User: The target is a Pseudomonas gas vesicle protein: MVWHGRQTDWLLQRLVQLVNNTELEFGITLTVDAGLISGQLISGKHYFKTMAEAFGGGSADETQEIRDAFKSLWLDEDEGGSPPVQFIHLKNARFFIGGQLEPHGVLWRGTIASVTGFNLGELVA

The starting antibody Fv, numbered sequentially along each chain (H: heavy, L: light; target residues unprefixed), is: VH: QVQLVQSGAEVKKPGSSVKVSCKASGYTIRDFPQHWVRQAPGQGLEWIGYIFTDFGLLEYNQKFKDKATITADESTNTAYMELSSLRSEDTAVYYCARSRQPIGYWGQGTLVTVSS VL: DIQMTQSPSTLSASVGDRVTITCSASSSVDYVHWYQQKPGKAPKLLIYTTDYLRSGVPARFSGSGSGTEFTLTISSLQPDDFATYYCHQSKNFPHTFGQGTKVEVK

In silico complex, binder last:
Amino acid sequence: MVWHGRQTDWLLQRLVQLVNNTELEFGITLTVDAGLISGQLISGKHYFKTMAEAFGGGSADETQEIRDAFKSLWLDEDEGGSPPVQFIHLKNARFFIGGQLEPHGVLWRGTIASVTGFNLGELVA
Amino acid sequence: QVQLVQSGAEVKKPGSSVKVSCKASGYTIRDFPQHWVRQAPGQGLEWIGYIFTDFGLLEYNQKFKDKATITADESTNTAYMELSSLRSEDTAVYYCARSRQPIGYWGQGTLVTVSS
Amino acid sequence: DIQMTQSPSTLSASVGDRVTITCSASSSVDYVHWYQQKPGKAPKLLIYTTDYLRSGVPARFSGSGSGTEFTLTISSLQPDDFATYYCHQSKNFPHTFGQGTKVEVK
């Protein structure tokens, strides 16, 4: 069955804009199709920097090219005006599925349109 | 092209006040944090505070909480900082600046000289 | 307040030298930003988020570090690079800058 009329949560979109336009970060829990996901809401810049660092530890030129490619996905946007955001990024993200919170946090990216609800604060076991 | 144009230099007597303006062009001042930073003669940079009108944020360095008042006028796309009860140690260049995540754009600075 | 301490305070160098400036934070920060300032001019952003080079900044500038220790490097100093450099933390209010490092001719 195709669902029509789904709307992006404007308040969540504003919270994403806040973290993308400042250096604030805070705990959040999202309701998504797979269940709840809980972590720290971060900027897209912080997300891509952290991804690039995941290729650290190696000294090979190939590793550095991959790091540089990920860094280039989020450029300095000091050129004025921001388009509406479509993506939301978490660090230390953990799913809560079937009454269990995953033991380890991961870096997570999703669409704002896929979030059906949210609350501030991280889940604790 | 983002530009921040500040009001001209001021010479003030101790105990008076001054209001420095910072006219923004190339963006809407409501949409980004507007910072104020000072630099005393021969000294480094000190962050005074910022205003982010879209989110109702107004943050001050505690050192300047009773000295500086930061405001913004969206109708003229201009940020302001007022310094009260001026003293000779308030002599400095005052910069307005805009950030998105780093501070990336600076005004030319406004020299405020406080002399008896 | 997070105190940012730069070393050295003044650095004499010649064109072509490799220049290294360090910035130490009094407590852990996620990243720092680096600014260049010439006399009578506003600061200019060079590097943001520790190691992102701002568009239009020459590739001889680079940044590194994490936690409490950060470094700005100029691989081959050019005449345009004689200036004062500041690091900046924005993790906590108040934002704080290092005291500055003046890079001067020989």

Model: The structures and binding outcomes here all come from computation, not measurement.

User: Can I order H:G104R + L:Y31F without risking binding?

Model: Yes, predicted binding improves, making this the baseline. In CDR-H3, H:Gly104 only grazes Asp78, whereas arginine forms salt bridges with Asp76, Glu77 and Asp78, plausibly outweighing repulsion from Lys45. L:Phe31 gives up tyrosine's hydrogen bond to Glu23 but packs against Glu23, His46 and Lys49. Either mutation could be responsible.

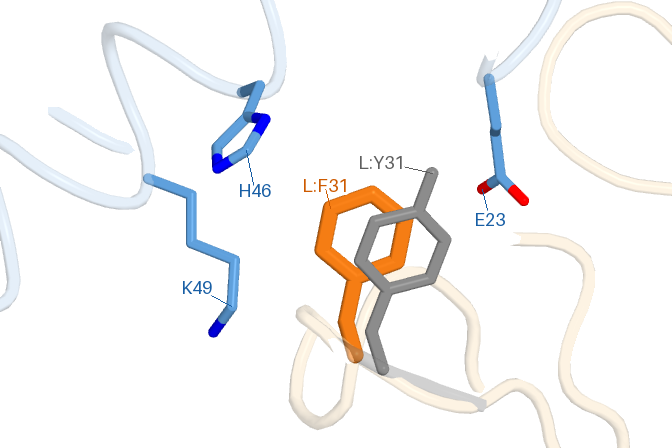
L:Y31F beside Glu23, His46 and Lys49, with the old side chain gray, the new orange and target residues blue. Only one of the repeated predictions is pictured each time, with dashes for its possible hydrogen bonds; a bond that most other predictions lack is treated as absent in the text.

User: H:R98E + L:R54Q would impair recognition. True?

Model: True, predicted recognition is far poorer. H:Arg98 loses its salt bridge to Glu77, L:Arg54 loses its own to Asp78, and neither replacement makes steady contact. Stripping positive charge opposite this acidic loop probably explains the drop.

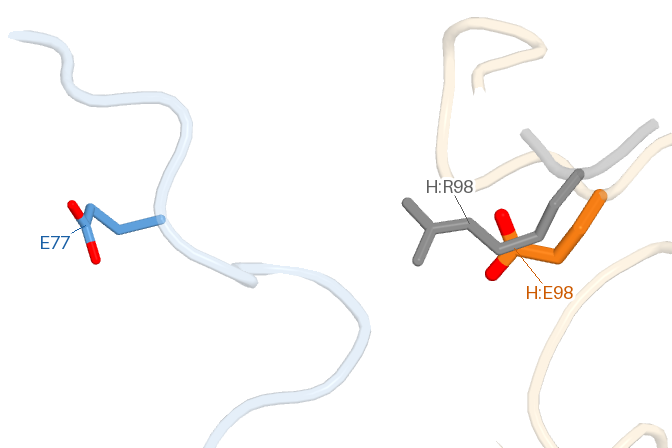
H:R98E with Glu77.

User: Is H:F55Y + H:R100L + L:Y52P likely to hurt the interaction?

Model: Yes, severely: no reliable binding pose is predicted. In the baseline, H:Phe55 rests on Arg14, Gln17 and Leu18, H:Arg100 hydrogen-bonds to Asn21, and L:Tyr52 lies against Lys49 and Lys71. Leucine's side chain cannot hydrogen-bond and proline removes an aromatic face, but the culprit is unclear.

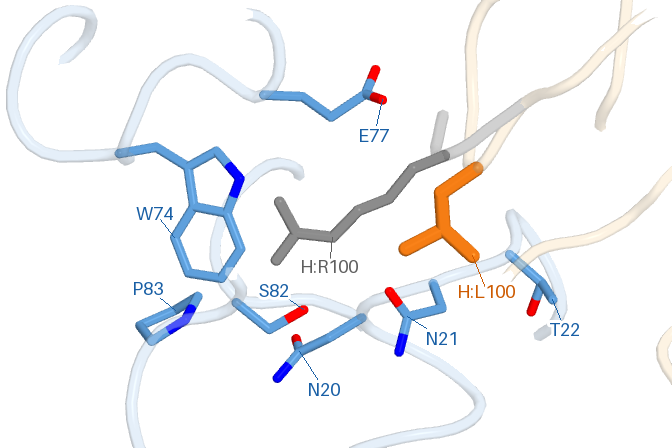
H:R100L overlaid on the baseline pose, near Asn21, Glu77 and Ser82.

User: Does H:R100K + H:P102E + L:D30N retain, exceed or fall short of baseline binding?

Model: It exceeds it in the prediction and becomes the baseline. Replacing H:Pro102 with glutamate turns a glancing contact with Lys45 into a salt bridge. L:Asn30 hydrogen-bonds to Glu23 and removes aspartate's clash of charge with Glu25, though a bridge to target Lys91 goes too. H:Lys100 trades the Asn21 hydrogen bond for packing against Asp78. Better charge matching may be the benefit.

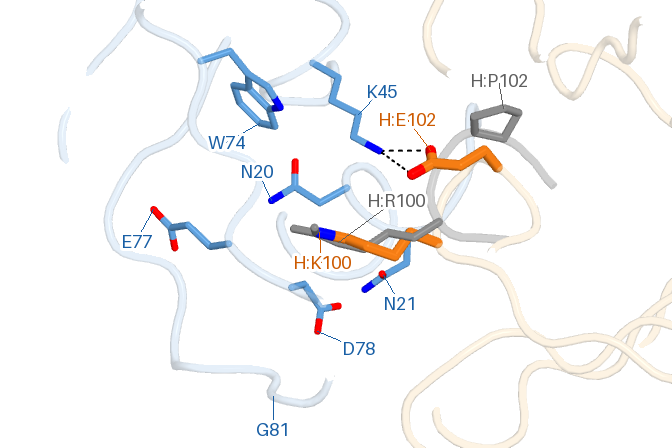
H:R100K + H:P102E with Asn21, Lys45 and Asp78.

User: True or false: H:L57M + L:N30R + L:Y52E binds less well than the baseline.

Model: True, predicted binding weakens despite new contacts. H:Met57 reaches Leu24, L:Arg30 pairs with Glu53, and L:Glu52 with Lys45 and Lys49. However, L:Tyr52's hold on Lys71, L:Asn30's bond to Glu23 and H:Glu102's bridge to Lys45 disappear. The new ion pairs apparently don't repay those losses.

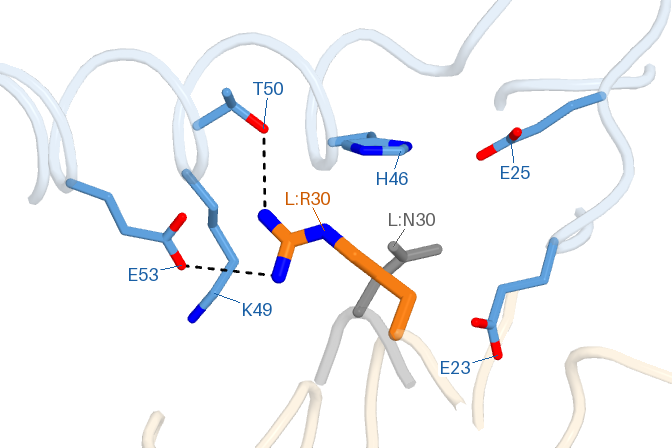
L:N30R with Glu23, His46, Thr50 and Glu53.

User: What does H:K100Q + L:T49E + L:K91S do to affinity?

Model: It lowers predicted affinity sharply, leaving no dependable pose. The baseline has H:Lys100 against Asp78, L:Lys91's backbone bonded to Glu23, and L:Thr49 brushing Lys45 and Lys49. Removing both lysines near acidic residues may hurt, though that remains an inference.

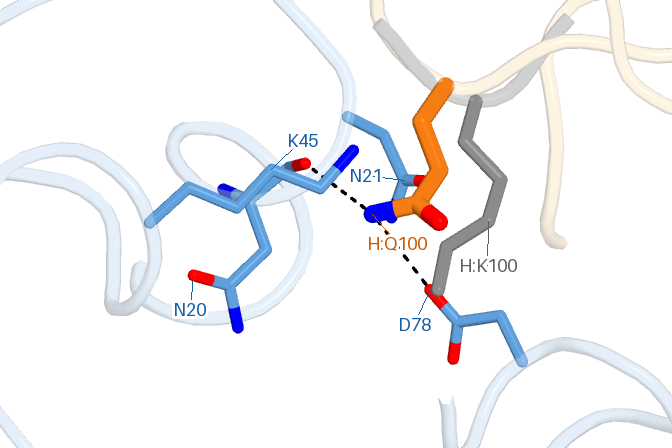
H:K100Q near Asn21, Lys45 and Asp78.

User: Can I order L:F31I + L:Y48V + L:T49E without losing binding?

Model: No, expect a steep drop. L:Glu49 gains a salt bridge to Lys45, but L:Ile31 loses the ring's packing against Glu23 and His46. Framework residue L:Tyr48 packs against Lys45 and hydrogen-bonds to Asp76, while valine contacts only Leu75. Smaller branched side chains seem poor substitutes for these rings.

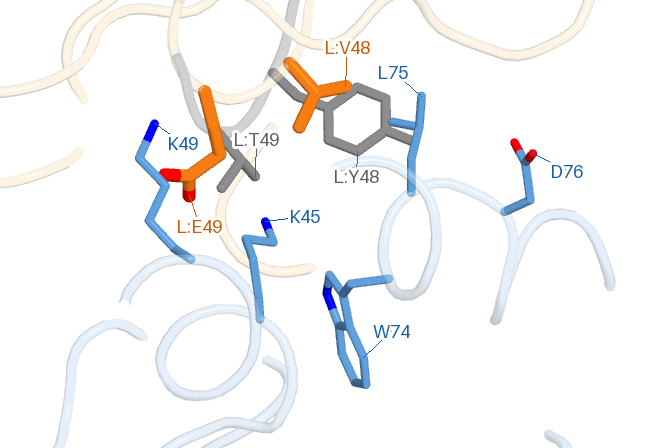
L:Y48V + L:T49E with Lys45, Leu75 and Asp76.

User: H:E102W + H:Y105K would impair recognition. True?

Model: Not true; predicted recognition holds steady, and the baseline stays. H:Trp102 loses the Lys45 salt bridge, while neighboring H:Gln101 picks up packing against Asn20, Asn21 and Lys45. Neither residue at H:105 makes steady contact. That bridge therefore looks dispensable.

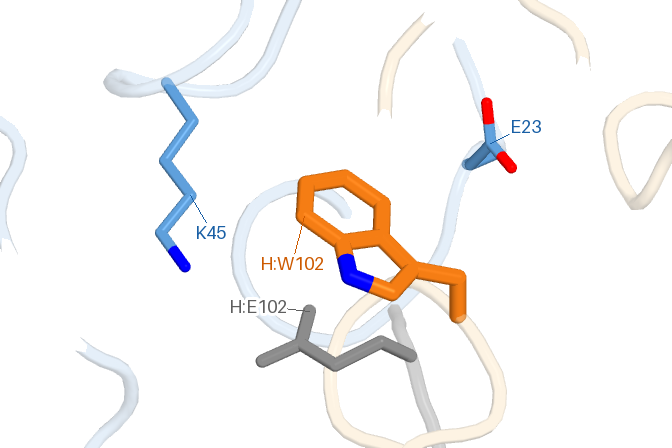
H:E102W with Glu23 and Lys45.

User: Is H:R104Y + L:F31I + L:F93Y likely to hurt the interaction?

Model: Yes, badly; the prediction finds no convincing pose. Tyrosine cannot reproduce H:Arg104's salt bridge to Asp76, and isoleucine again replaces the ring lying against Glu23 and His46. L:Phe93 only skims Leu24, making the other mutations likelier causes.

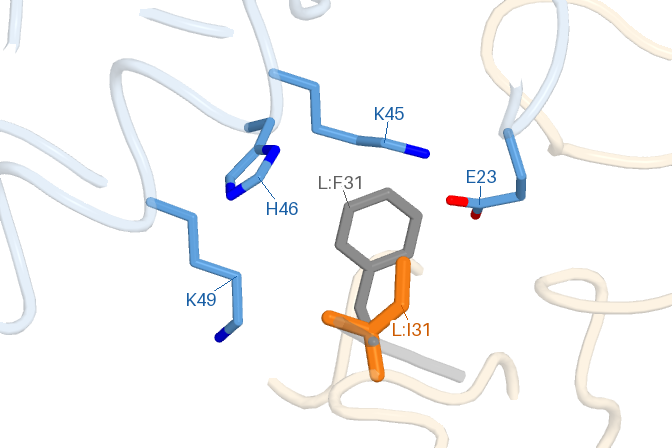
L:F31I near Glu23, His46 and Lys49.

User: Does H:F32Y + L:R54K retain, exceed or fall short of baseline binding?

Model: It retains predicted binding, so the baseline stands. Where H:Phe32 makes only slight contact, tyrosine packs against Asn21 and hydrogen-bonds to Ser82. L:Lys54 forms a bridge to Asp78 that arginine lacks in this baseline, while H:Lys100 leaves Asp78. The additions bring no evident gain.

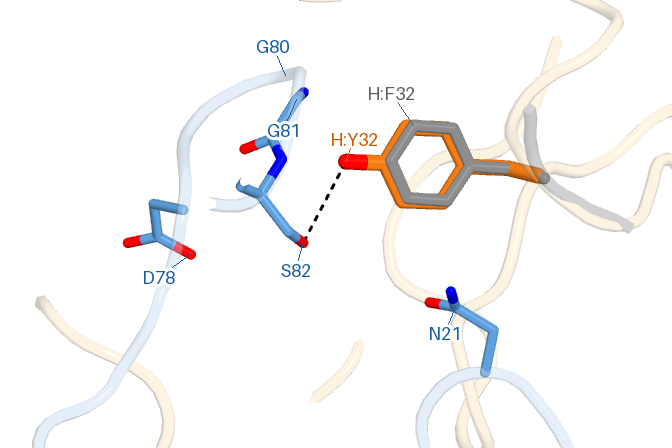
H:F32Y with Asn21, Gly81 and Ser82.

User: True or false: H:P33Y + H:D54Y + H:F55Y + L:Y48N binds less well than the baseline.

Model: True, far less well by prediction, with no trustworthy pose. The mutant removes H:Asp54's charge opposite Arg14, alters H:Phe55 against Leu18, and removes L:Tyr48's ring from Lys45 and Asp76. It also adds bulk at H:Pro33, near Asn21. Any of these could contribute.

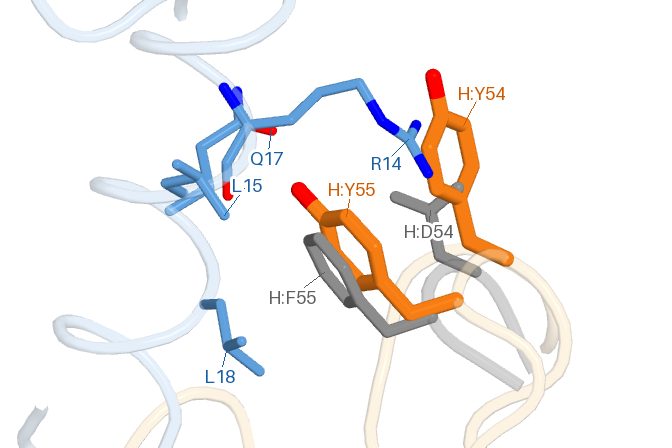
H:D54Y + H:F55Y overlaid on the baseline pose, beside Arg14, Gln17 and Leu18.

User: What does H:F32L + H:Y105K + L:Y52F + L:S90A do to affinity?

Model: It raises predicted affinity, and this becomes the baseline. H:Leu32 settles against Asn21, while H:Lys105 just reaches Asp78. L:Phe52 loses tyrosine's hydrogen bond to the Lys71 backbone but lies against both Lys49 and Lys71. L:Ala90 replaces serine's bond to Glu23 with packing, and L:His33 bonds to Glu23 instead. Better nonpolar fit may explain the shared gain.

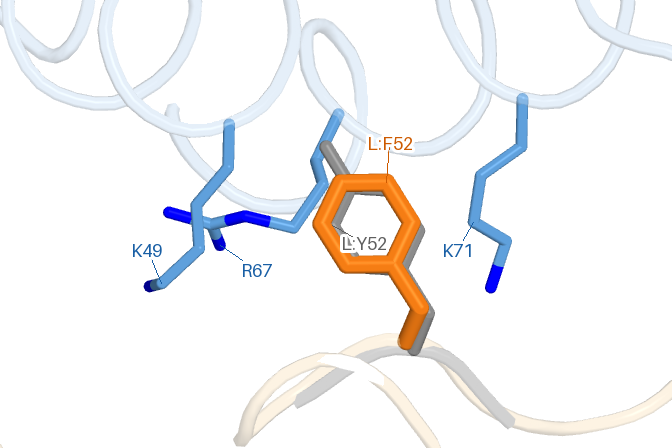
L:Y52F with Lys49 and Lys71, the earlier binder overlaid on the mutant's pose.

User: Can I order H:K100R + H:E102P + H:R104G without risking binding?

Model: No, restoring these starting residues lowers predicted binding. H:Arg100 keeps the Ser82 bond and adds backbone bonds along the acidic loop, but the bridges from H:Glu102 to Lys45 and H:Arg104 to Asp76 vanish. L:Tyr48 also leaves Asp76. Since H:E102W was tolerated, losing Asp76 may matter more.

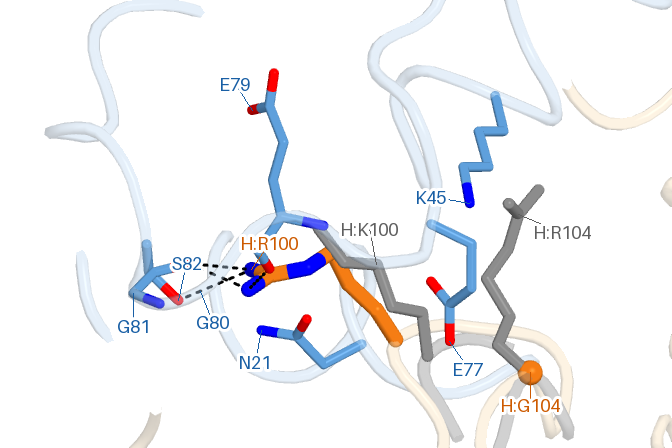
H:K100R + H:R104G with Glu77, Glu79, Gly81 and Ser82.

User: H:Y50R + H:F52Y + H:F55E + L:R54L would impair recognition. True?

Model: True, predicted recognition falls drastically, and no credible pose emerges. H:Phe52 and H:Phe55 cover the helix around Leu18, whose greasy side chain probably suits added hydroxyl or charge poorly. H:Tyr50 and L:Arg54 only brush Thr22 and Asp76 respectively, but cannot be cleared of blame.

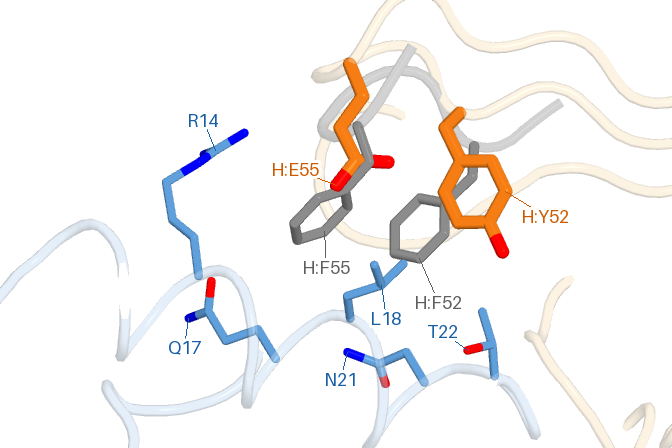
H:F52Y + H:F55E overlaid on the baseline pose, near Arg14, Leu18 and Thr22.

User: Is H:F55H + H:R98H + H:K105E likely to hurt the interaction?

Model: Yes, predicted binding is much weaker and the pose shifts. H:Phe55's helix packing and H:Arg98's bridge to Asp78 are lost, and none of the replacements holds a contact. Glutamate at H:105 may also be repelled by the acidic loop.

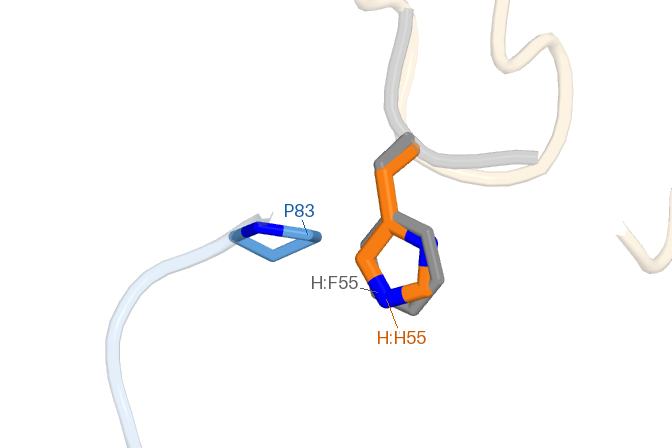
H:F55H with Pro83, the baseline binder overlaid on the mutant's pose.

User: Does H:D54W + H:R104N + L:A90N retain, exceed or fall short of baseline binding?

Model: It falls far short in the prediction. H:Trp54 packs against Arg14 without aspartate's salt bridge, and H:Asn104 swaps the Asp76 bridge for a hydrogen bond to Asp78. L:Asn90 scarcely meets Glu23, and H:Gln101 loses its bond to Val19. Neutral contacts seem not to replace these charge pairs.

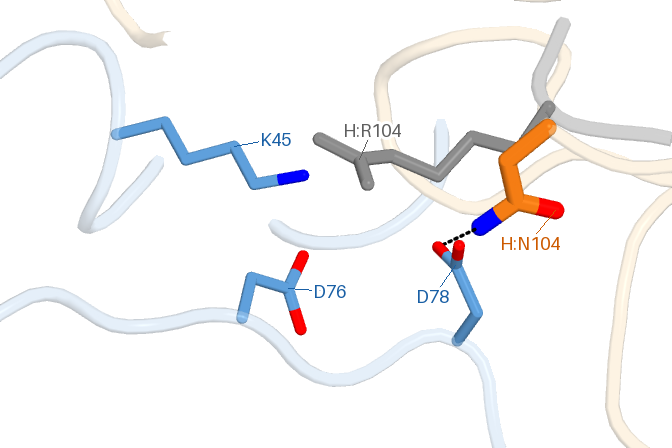
H:R104N with Lys45, Asp76 and Asp78.

User: Which design is best overall, and what does this target want?

Model: The baseline reached with H:F32L + H:Y105K + L:Y52F + L:S90A is best: VH: QVQLVQSGAEVKKPGSSVKVSCKASGYTIRDLPQHWVRQAPGQGLEWIGYIFTDFGLLEYNQKFKDKATITADESTNTAYMELSSLRSEDTAVYYCARSKQEIRKWGQGTLVTVSS VL: DIQMTQSPSTLSASVGDRVTITCSASSSVNFVHWYQQKPGKAPKLLIYTTDFLRSGVPARFSGSGSGTEFTLTISSLQPDDFATYYCHQAKNFPHTFGQGTKVEVK

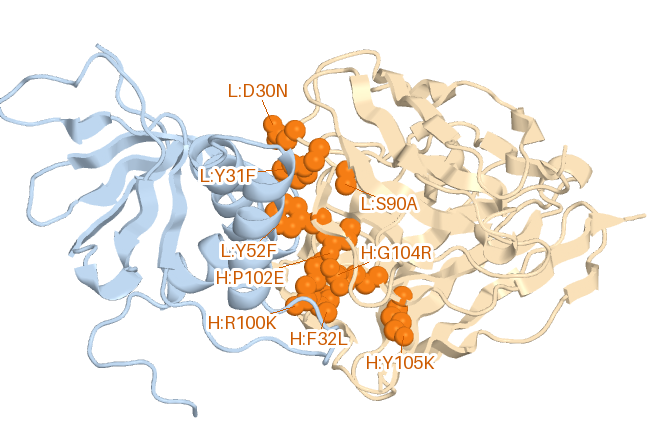
The final complex, target pale blue and binder pale orange, with side chains changed from the start as orange spheres.

Its predicted binding far exceeds the starting design's, though the modelled interface is only moderately confident. Mutations always come in groups, so individual roles are inferred.

The predictions favor positive side chains at H:98 and H:104 facing Asp78 and Asp76, and aspartate at H:54 facing Arg14. They favor phenylalanines at H:52 and H:55 over Leu18, and aromatic rings at L:31, L:48 and L:52 along Lys45, His46, Lys49 and Lys71. H:Gln101, never mutated, supplies hydrogen bonds to Val19, Thr22 and Ser43, while compact L:Ala90 fits against Glu23. H:32, H:102 and H:105 appear more forgiving.

They disfavor removing positive charge opposite the acidic loop, making H:55 more polar, and giving up aromatic packing for extra salt bridges.